An antibody Fv against an FTP domain-containing protein

The surface this antibody covers lies mostly toward the C-terminal end of an FTP domain-containing protein from a Verrucomicrobiota bacterium. It consists of several strands bearing aromatic and aliphatic side chains, bordered by polar loops.

Target sequence: MFTYRVMQCLLRPLCCAALLVGAYSAQASDIRQFSLKTTENLGRELYEQTQRAATLSEPQRRAKRAAMTALPQLEKHGYRFIVLNDPERKGYLVYALATTRDPRDVVIGLHYRVSVSADGKVERVDPLARSAGVISGNGSDLPRGTNRAGFYSTCMVSTRPTETFVYLTLLHNQPCAVATSDGTIWFIEKGKITKDGKASSAR

Starting Fv: VH: QVQLVESGGGLIQPGGSLRLSCAVSGFTFRRPNMTWVRQAPGKGLEWVSVIIFGLETRYADSVVGRFTISRDNSKNTLYLQMNSLRAEDTAVYYCASSYLWLPPGIVPQYWGQGTLVTVSS VL: DIQMTQSPSTLSASVGDRVTITCRASQSVSNYLAWYQQKPGKAPKLLIYDATSLLSGVPSRFSGSGSGTEFTLTISSLQPDDFATYYCQQYASNTPYTFGQGTKVDIK

Predicted structure:
């Protein structure tokens, strides 16, 4: 259903026609960003918890409830909630990860990360994409003979990939390429992020 | 400066196989989108195949199942493996690329000089 | 597949003429259309992408217009260097990419 929207995110005029030389270099992150190493670790933790559900402590249950109250009304059957320790401060990161009925679908968004303090107060809500997006797992909307060995997407909320892309490469056992808001191309494989280089608008 | 150099063209009998190569240099990132486009003598341009970030390949209906696009990142070389060749595959084959991935696909900006493939008895 | 039809197939023009080439798509391609110039024995050269955007280094006498199913390439004042064959190309998603059959611009 949302495969078209992911393709439109990849087709943003800013990436093609409006790639003015200065636009990418001036962009700031819309969300809280982590180091590449922390991002890799968080993405791996997300993956591991989708494989083996953790028992939440009482403070983690409080954080989850607080985050759910701060989020827009989400369909419970369409979202999976995961609570991780905040790597930079005392507190928690509560993730609302969008899902579909088909486990082959690569669900790019719309995911949320909520930063919650140790005493259970919501500090911020970070949408991890600008819109919902799904790359269909059955490929029925692609030309005949298409071979996909990985996936690719924009990440316009940040200048570095979010941990959800790391999580997706592990979940689907596929590499991905990510174009961030500053024009940088990142490659992610088996949960590891490398910088591929920077696209030029000189063309 | 971006440079694209094709090689591997030649004369082949119908049913035969050929592998084209395209040496790629001068890009500021490792995985530019790469395309093969062909042109039969005296005819127009025909898109053949694309590889997107090294992660997705697509083919024209006329070649699907017979041709395989691939790349060797360590050598910065694009390949087109052509099997079960037919007379109608006779063409000059160009490799082409762009700095930008232009969804929904590639818009070739840099082109090689082409390599001639002739399929004849 | 989306069929791309160019008109005219050939035209004759003199230096200084205004030249207009039309490209029609069998279904909407939004603004995902490029124009190429090709001279005999040479690789094609990209002129315009996203229907209207002129590639850096292409002379300003070239312009593109249109969206959806109908597109136009215009050369405001034809120069000797412009005698060539011109191709449109659509790159809409979920379909194989296709070129028009070409328009040859000859000396009158």
């Amino acid at each position: 259903m949302f495969t078209y929207r992911v393709m439109q995110c990849l087709l943003r005029p800013l990436c093609c026609a409006a790639l003015l030389v200065g636009a990418y270099s001036a962009q700031a992150s819309d969300i809280r960003q982590f180091s590449l190493k922390t991002t890799e670790n968080l993405g791996r933790e997300l993956y591991e918890q989708t494989q083996r559900a953790a028992t939440l402590s009482e403070p983690q249950r409080r954080a989850k409830r607080a985050a759910m109250t701060a989020l827009p009304q989400l369909e419970k059957h369409g979202y999976r909630f995961i609570v991780l320790n905040d790597p930079e401060r005392k507190g928690y990161l509560v993730y609302a990860l969008a899902t579909t009925r088909d486990p082959r679908d690569v669900v790019i968004g719309l995911h949320y990360r909520v930063s919650v303090s140790a005493d259970g107060k919501v500090e911020r809500v970070d949408p991890l994409a600008r819109s919902a997006g799904v790359i269909s797992g059955n490929g029925s909307d692609l030309p005949r003979g298409t071979n996909r060995a990985g996936f690719y997407s924009t990440c316009m909320v940040s200048t570095r990939p979010t941990e959800t892309f790391v999580y997706l490469t592990l979940l689907h056992n596929q590499p991905c390429a990510v174009a961030t808001s500053d024009g940088t191309i990142w490659f992610i494989e088996k949960g590891k992020i490398t910088k591929d280089g920077k696209a030029s608008s000189a063309r | 400066q971006v440079q694209l150099v094709e090689s591997g063209g030649g004369l082949i009998q119908p049913g035969g196989s050929l592998r084209l190569s395209c040496a790629v240099s001068g890009f500021t990132f490792r995985r530019p989108n790469m395309t093969w486009v062909r042109q039969a003598p005296g005819k127009g341009l025909e898109w053949v195949s694309v590889i997107i970030f090294g992660l997705e390949t697509r083919y024209a209906d006329s070649v699907v199942g017979r041709f395989t696009i691939s790349r060797d990142n360590s050598k910065n070389t694009l390949y087109l493996q052509m099997n079960s060749l037919r007379a109608e595959d006779t063409a000059v084959y160009y490799c082409a690329s762009s700095y930008l991935w232009l969804p929904p696909g590639i818009v070739p900006q840099y082109w090689g000089q082409g390599t001639l493939v002739t399929v004849s008895s | 597949d989306i069929q791309m039809t160019q008109s005219p197939s050939t035209l004759s023009a003199s230096v200084g003429d205004r030249v207009t080439i039309t490209c029609r798509a069998s279904q909407s391609v939004s603004n995902y259309l490029a124009w190429y110039q090709q001279k005999p024995g040479k690789a094609p050269k990209l002129l315009i992408y996203d229907a209207t955007s002129l590639l850096s280094g292409v002379p300003s006498r070239f312009s593109g217009s249109g969206s959806g199913t109908e597109f136009t390439l215009t050369i405001s004042s034809l120069q000797p260097d412009d005698f060539a064959t011109y191709y449109c190309q659509q790159y809409a998603s979920n379909t194989p990419y296709t070129f028009g059959q070409g328009t040859k611009v000859d000396i009158k």

All structures and binding outcomes described here come from computational prediction, not from measurement. Binder residues are labelled VH or VL and numbered sequentially along each chain; residues without a chain label belong to the target.

In the starting design, which serves as the first lead, CDR-H1 lies along D196 to A199. CDR-H2 follows the backbone from N147 to G150 and reaches across to Y152, A177, I185 and F187. CDR-H3 and VL supply more scattered contacts.

The first variant changes VH L to I at positions 55 and 100, W to N at 101 and P to I at 104. VH L55 rests against G150, P175, C176, A177 and F187, VH L100 against L19, and VH W101 against T154 and A179; VH P104 has no stable partner. The combination is predicted to weaken binding. In a shifted pose, VH I55 keeps its backbone hydrogen bonds but trades P175 to A177 for F151 and Y152. VH positions 100 and 101 lose their packing, which new contacts from VH I104 to L11 and Y152 apparently cannot offset.

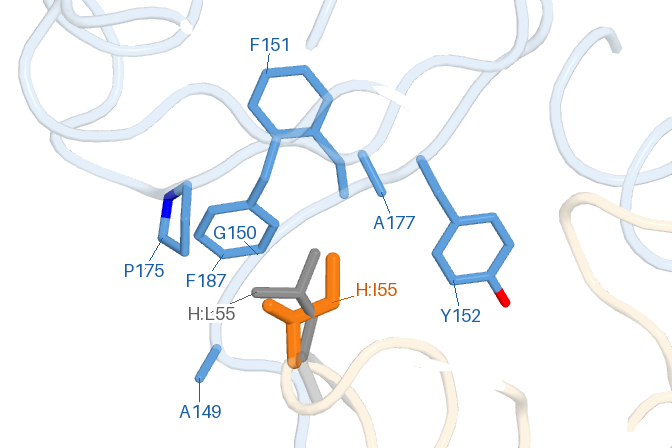
VH L to I at position 55 near G150, Y152, A177 and F187, with the old side chain gray, the new one orange and target residues blue. Only one of the repeated predictions is pictured each time, with dashes for its possible hydrogen bonds; some don't hold up in repeat predictions, and the text doesn't count them.

Another variant has VH R to Q at position 30, E to Y at 56 and P to G at 104. VH R30 bonds to the D196 backbone, VH E56 lies against T146, R148 and Y152, and VH P104 is free. The predicted effect is strongly negative, and no reliable pose emerges. Removing an acid beside R148 is a possible cause, but the mutations cannot be separated.

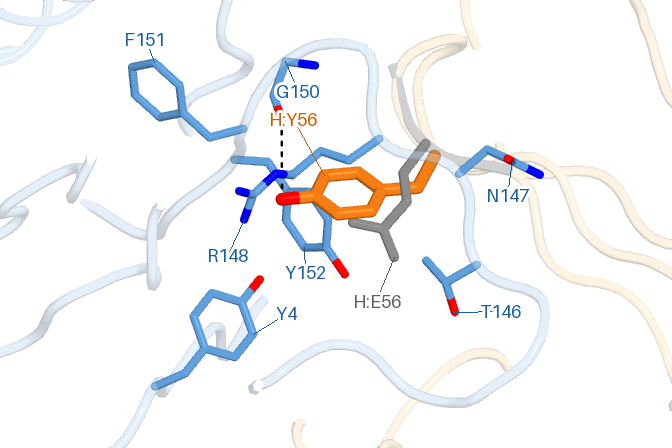
VH E to Y at position 56, with T146, R148 and Y152.

Next come VH F to L at position 29, Y to N at 59 and Y to R at 110. VH F29 covers I185, G197 and A199, VH Y59 grazes R144 and G145, and VH Y110 meets R203. Predicted binding is essentially unchanged. The pose moves, VH L29 keeps I185 and G197, and VH N59 forms a backbone bond with G145, while contacts with R203 and L19 disappear. Gains and losses may cancel.

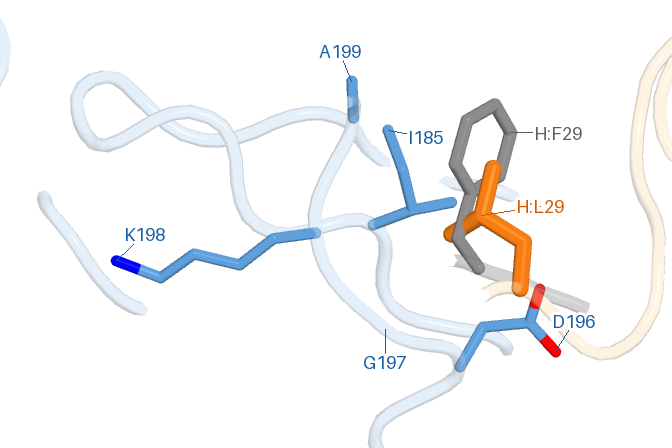
VH F to L at position 29, with I185 and D196 to A199.

VH T to R at position 57 is paired with VL L to I at 55. The threonine bonds to N147 through its backbone, and the leucine touches R203. The pair is predicted to weaken binding. VH R57 keeps the backbone bond without adding a contact, while VL I55 leaves R203 and VH L100 leaves L19. Those contacts also vanish in the preceding variant at no net cost, so the explanation is uncertain.

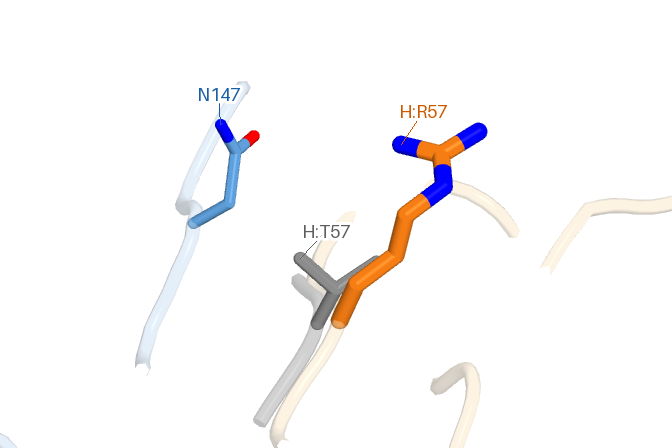
VH T to R at position 57, beside N147.

A further variant combines VH E to R at position 56 and P to L at 103 with VL Y to N at 32 and 49. VH E56 sits by R148 and VH P103 against L11; neither tyrosine holds the target. Predicted binding falls sharply, and the complex cannot be placed with confidence. An arginine beside R148 could be repelled, although the other mutations may contribute.

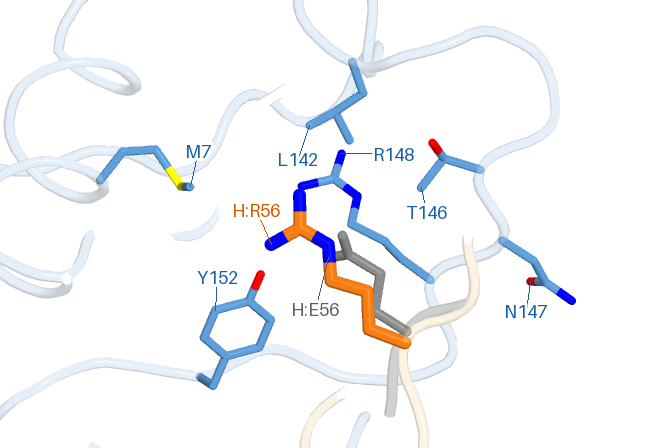
VH E to R at position 56 near T146, R148 and Y152, with the variant superimposed on the lead's pose.

In VL, D to L at position 50 and S to V at 53 replace a residue that brushes C16 and one with no lasting contact. The predicted effect is neutral. VL L50 merely brushes P13 and VL V53 stays free, so the added hydrophobic surface probably finds little to bury.

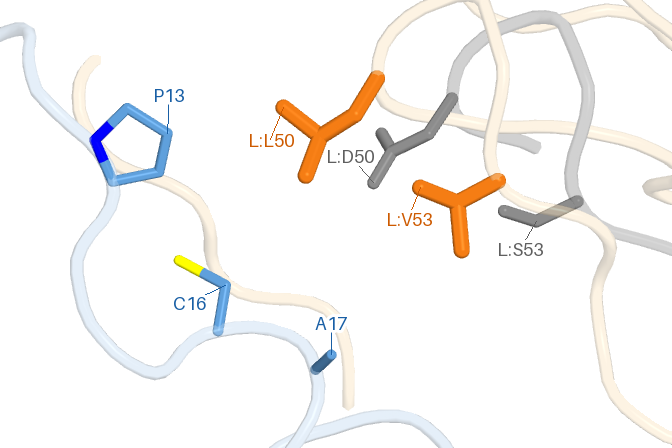
VL D to L at position 50 and S to V at 53, with P13, C16 and A17.

VH F to Y at position 29 and R to K at 30 accompany VL P to Q at 96. The original residues contact the I185 patch, D196 and P143, respectively. This variant is predicted to strengthen binding and becomes the current lead. VH Y29 retains the old contacts and adds D196 and K198, VH K30 preserves the backbone bond, and VL Q96 only grazes P143. Broader coverage by the tyrosine is a plausible reason, though it is not tested alone.

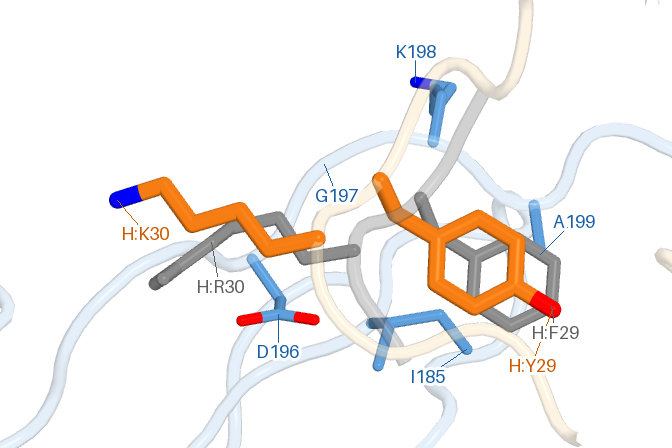
VH F to Y at position 29 and R to K at 30, with I185 and D196 to A199.

On this background, VH takes G to D at position 54, which has no regular partner, and L to Y at 100, which now touches A202. The predicted effect is positive, and both mutations join the current lead. VH D54 remains free and VH Y100 still meets A202, but the pose adjusts and VH P103 reaches Y152, while CDR-H1 gives up some contact with D196. Any benefit seems indirect.

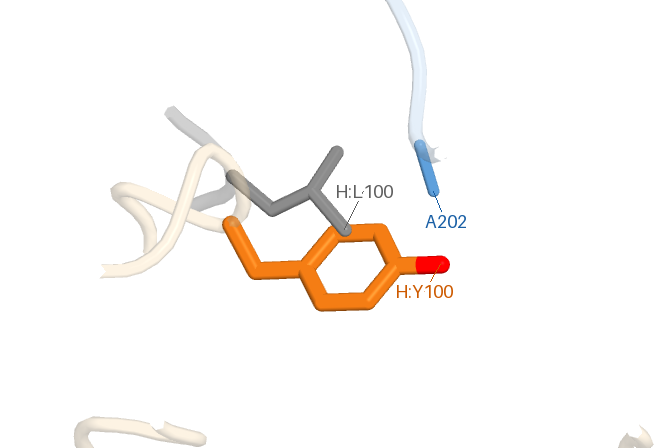
VH L to Y at position 100, beside A202.

VH P to G at position 104 and G to K at 105 alter residues that make no consistent contact. Predicted binding stays about level. The pose shifts, but VH G104 only skims Y152 and VH K105 engages nothing, suggesting that this lead depends little on either side chain.

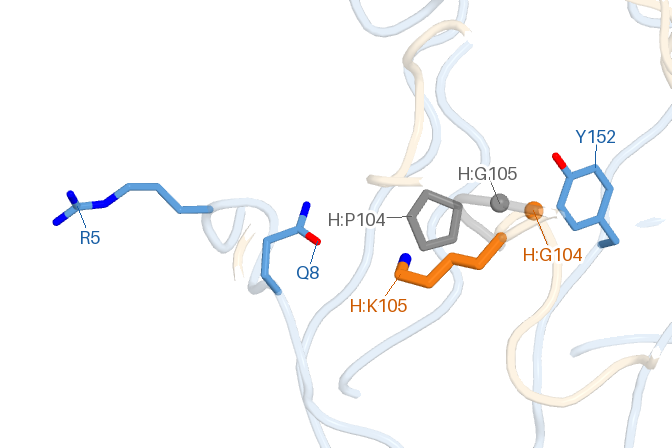
VH P to G at position 104 and G to K at 105, with R5, Q8 and Y152.

The next variant carries VH W to N at position 101 and L to P at 102, plus VL L to Q at 55. Here VH W101 touches F2, A179 and I185, VH L102 touches T154, and VL L55 is unengaged. Little change in binding is predicted. In an altered pose, VH P102 keeps T154, while VH N101 and VL Q55 have no partners. The contacts do not explain why losing the tryptophan costs so little.

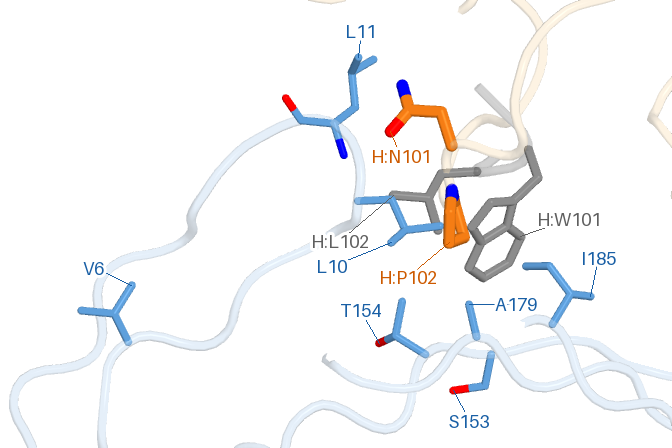
VH W to N at position 101 and L to P at 102, with T154, A179 and I185.

VH L to P at position 102 returns with P to E at 103, I to G at 106 and VL A to K at 92. VH L102 contacts T154 and VH P103 contacts Y152; the others are free. Together they are predicted to strengthen binding, and all pass into the current lead. None of the new residues holds the target. Instead the pose changes, bringing VH Y99 onto I185, VH P104 onto Y152 and VH V64 onto R144. A reshaped CDR-H3 may seat the neighboring residues better.

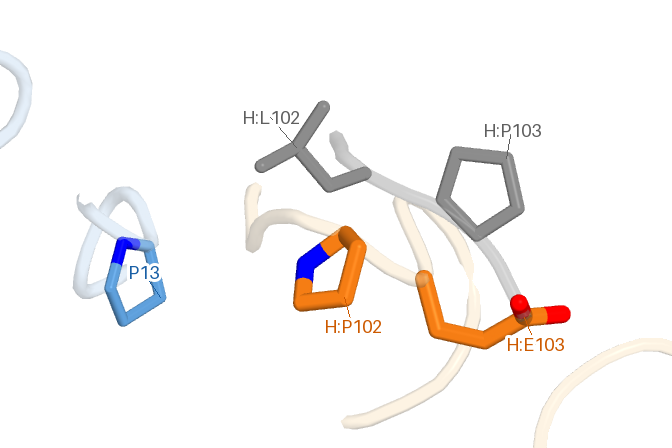
VH L to P at position 102 and P to E at 103 near P13, with the earlier binder superimposed on the variant's pose.

VH P to E at position 104 now replaces a residue lying on Y152, while VL L to R at 55 replaces a free one. The predicted effect is strongly negative. VH E104 leaves Y152, VL R55 approaches the like-charged R203, and the displaced binder loses backbone bonds to K198 and G150 despite new bonds to G145 and N147. The proline may matter more now that it packs on the ring, though either new charge could be responsible.

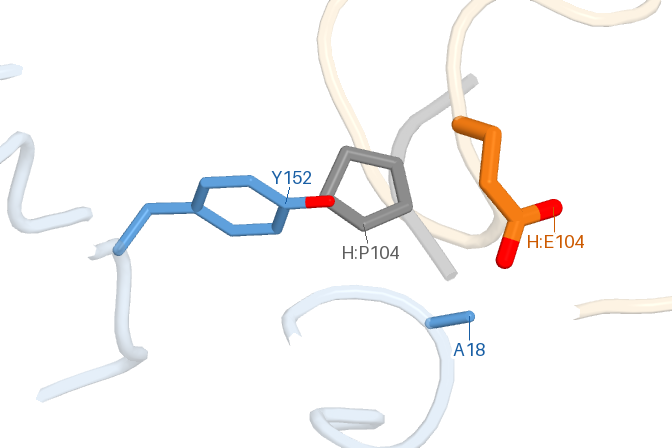
VH P to E at position 104, with A18 and Y152.

VH W to G at position 101 is combined with VL L to Q at 55. In this lead the tryptophan spans Y152, S153, T154 and A179, and the leucine touches nothing. This variant is predicted to weaken binding. Neither replacement makes contact, and although VH Y100 reaches A179, VH Y99 loses I185. The missing indole is the likelier cause, and its earlier dispensability suggests that its value depends on how the loop sits.

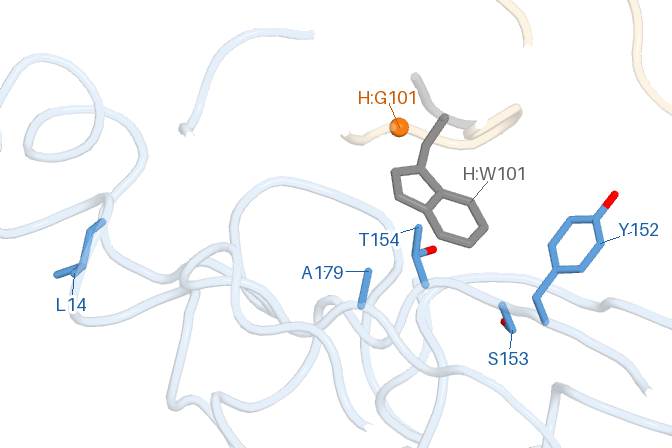
VH W to G at position 101, with Y152, S153, T154 and A179.

Another VH variant makes Y to R at positions 59 and 100 and Y to K at 110. VH Y59 grazes R144 and G145, VH Y100 is now free, and VH Y110 grazes S201 and A202. No appreciable change in binding is predicted. VH R59 hydrogen-bonds to the G145 backbone, VH R100 brushes A202 and R203, and VH K110 is unengaged. These peripheral positions appear tolerant.

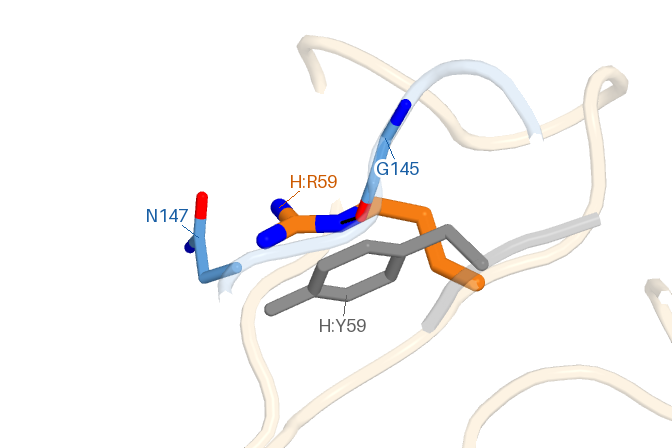
VH Y to R at position 59, with G145 and N147.

VH K to T at position 30, F to L at 53 and Y to R at 110 follow. VH K30 bonds to the D196 backbone, VH F53 lies on Y152, A177 and I185, and VH Y110 skims the C-terminal tail. The predicted effect is negative. As the pose shifts, VH T30 bonds to D196 differently, VH L53 exchanges I185 for F187, and VH R110 is free. Leucine may fill the hydrophobic patch less well, though the altered bonding at D196 could also matter.

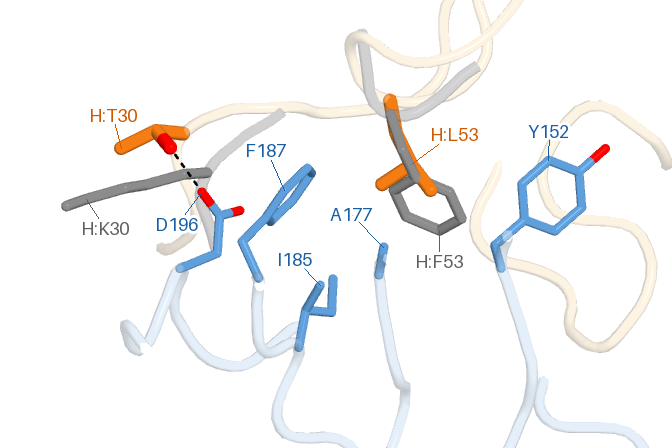
VH F to L at position 53 and K to T at 30, with Y152, A177, I185, F187 and D196.

VH E to H at position 56 comes with Y to F at 99 and V to P at 107. VH E56 forms a salt bridge with R148 and a hydrogen bond with Y152, VH Y99 rests on I185 and A199, and VH V107 is free. The set is predicted to weaken binding. VH H56 bonds to the G150 backbone but lacks the glutamate's polar pairings, VH F99 loses I185, and the shifted pose breaks backbone bonds from VH T28 to K198 and VH L55 to G150. The lost charge pairing probably contributes.

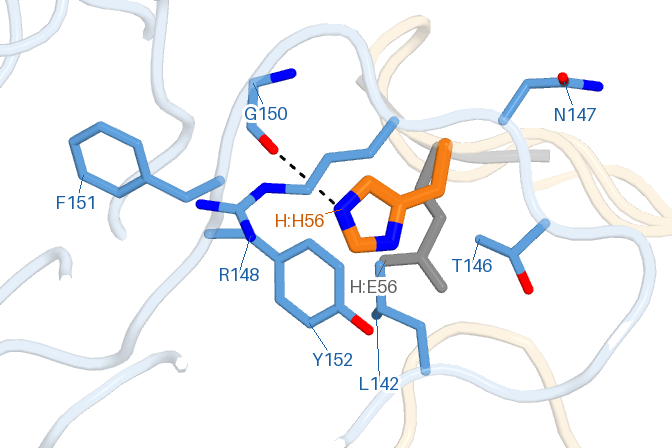
VH E to H at position 56, with R148, G150 and Y152.

The best design overall is therefore the current lead, with VH Y29, K30, D54, Y100, P102, E103 and G106 and VL K92 and Q96. Its interface is modelled with confidence, and its predicted binding is far stronger than that of the starting Fv.

Final Fv: VH: QVQLVESGGGLIQPGGSLRLSCAVSGFTYKRPNMTWVRQAPGKGLEWVSVIIFDLETRYADSVVGRFTISRDNSKNTLYLQMNSLRAEDTAVYYCASSYYWPEPGGVPQYWGQGTLVTVSS VL: DIQMTQSPSTLSASVGDRVTITCRASQSVSNYLAWYQQKPGKAPKLLIYDATSLLSGVPSRFSGSGSGTEFTLTISSLQPDDFATYYCQQYKSNTQYTFGQGTKVDIK

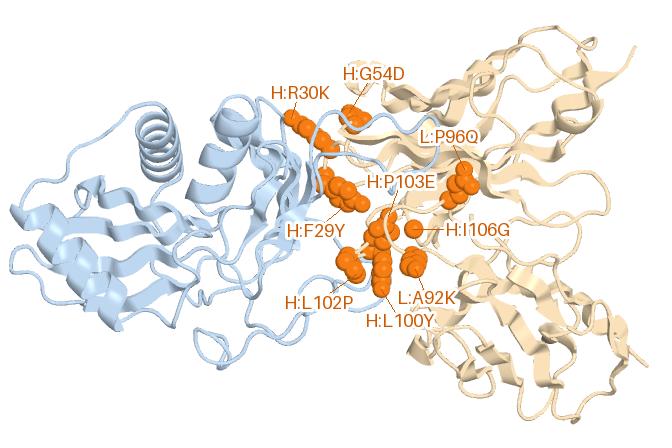
The final complex, with the target pale blue, the binder pale orange and side chains that differ from the start shown as orange spheres.

The predictions favor a binder that pairs with exposed target backbone on both sides of a hydrophobic patch: VH T28 and K30 with K198 and D196, and VH L55 and T57 with A149, G150 and N147. Between these anchors they favor aromatics at VH 29 and 53 over I185, and leucine at VH 55 against P175 to A177 and F187. Charges are best matched, with VH R31 at D196 and glutamate at VH 56 by R148. In the final pose, VH Y99 covers I185, while VH W101 and P104 pack around Y152.

Because every variant carries several mutations, these preferences remain inferences. The predictions argue against replacing the acid at VH 56, shrinking the aromatics at VH 53 or 101 in the final pose, and introducing charges together at VH 104 and VL 55. Changes at VH 59 and VL 50 and 53 bring little predicted gain, whereas CDR-H3 residues that never hold the target themselves may still help by positioning those that do.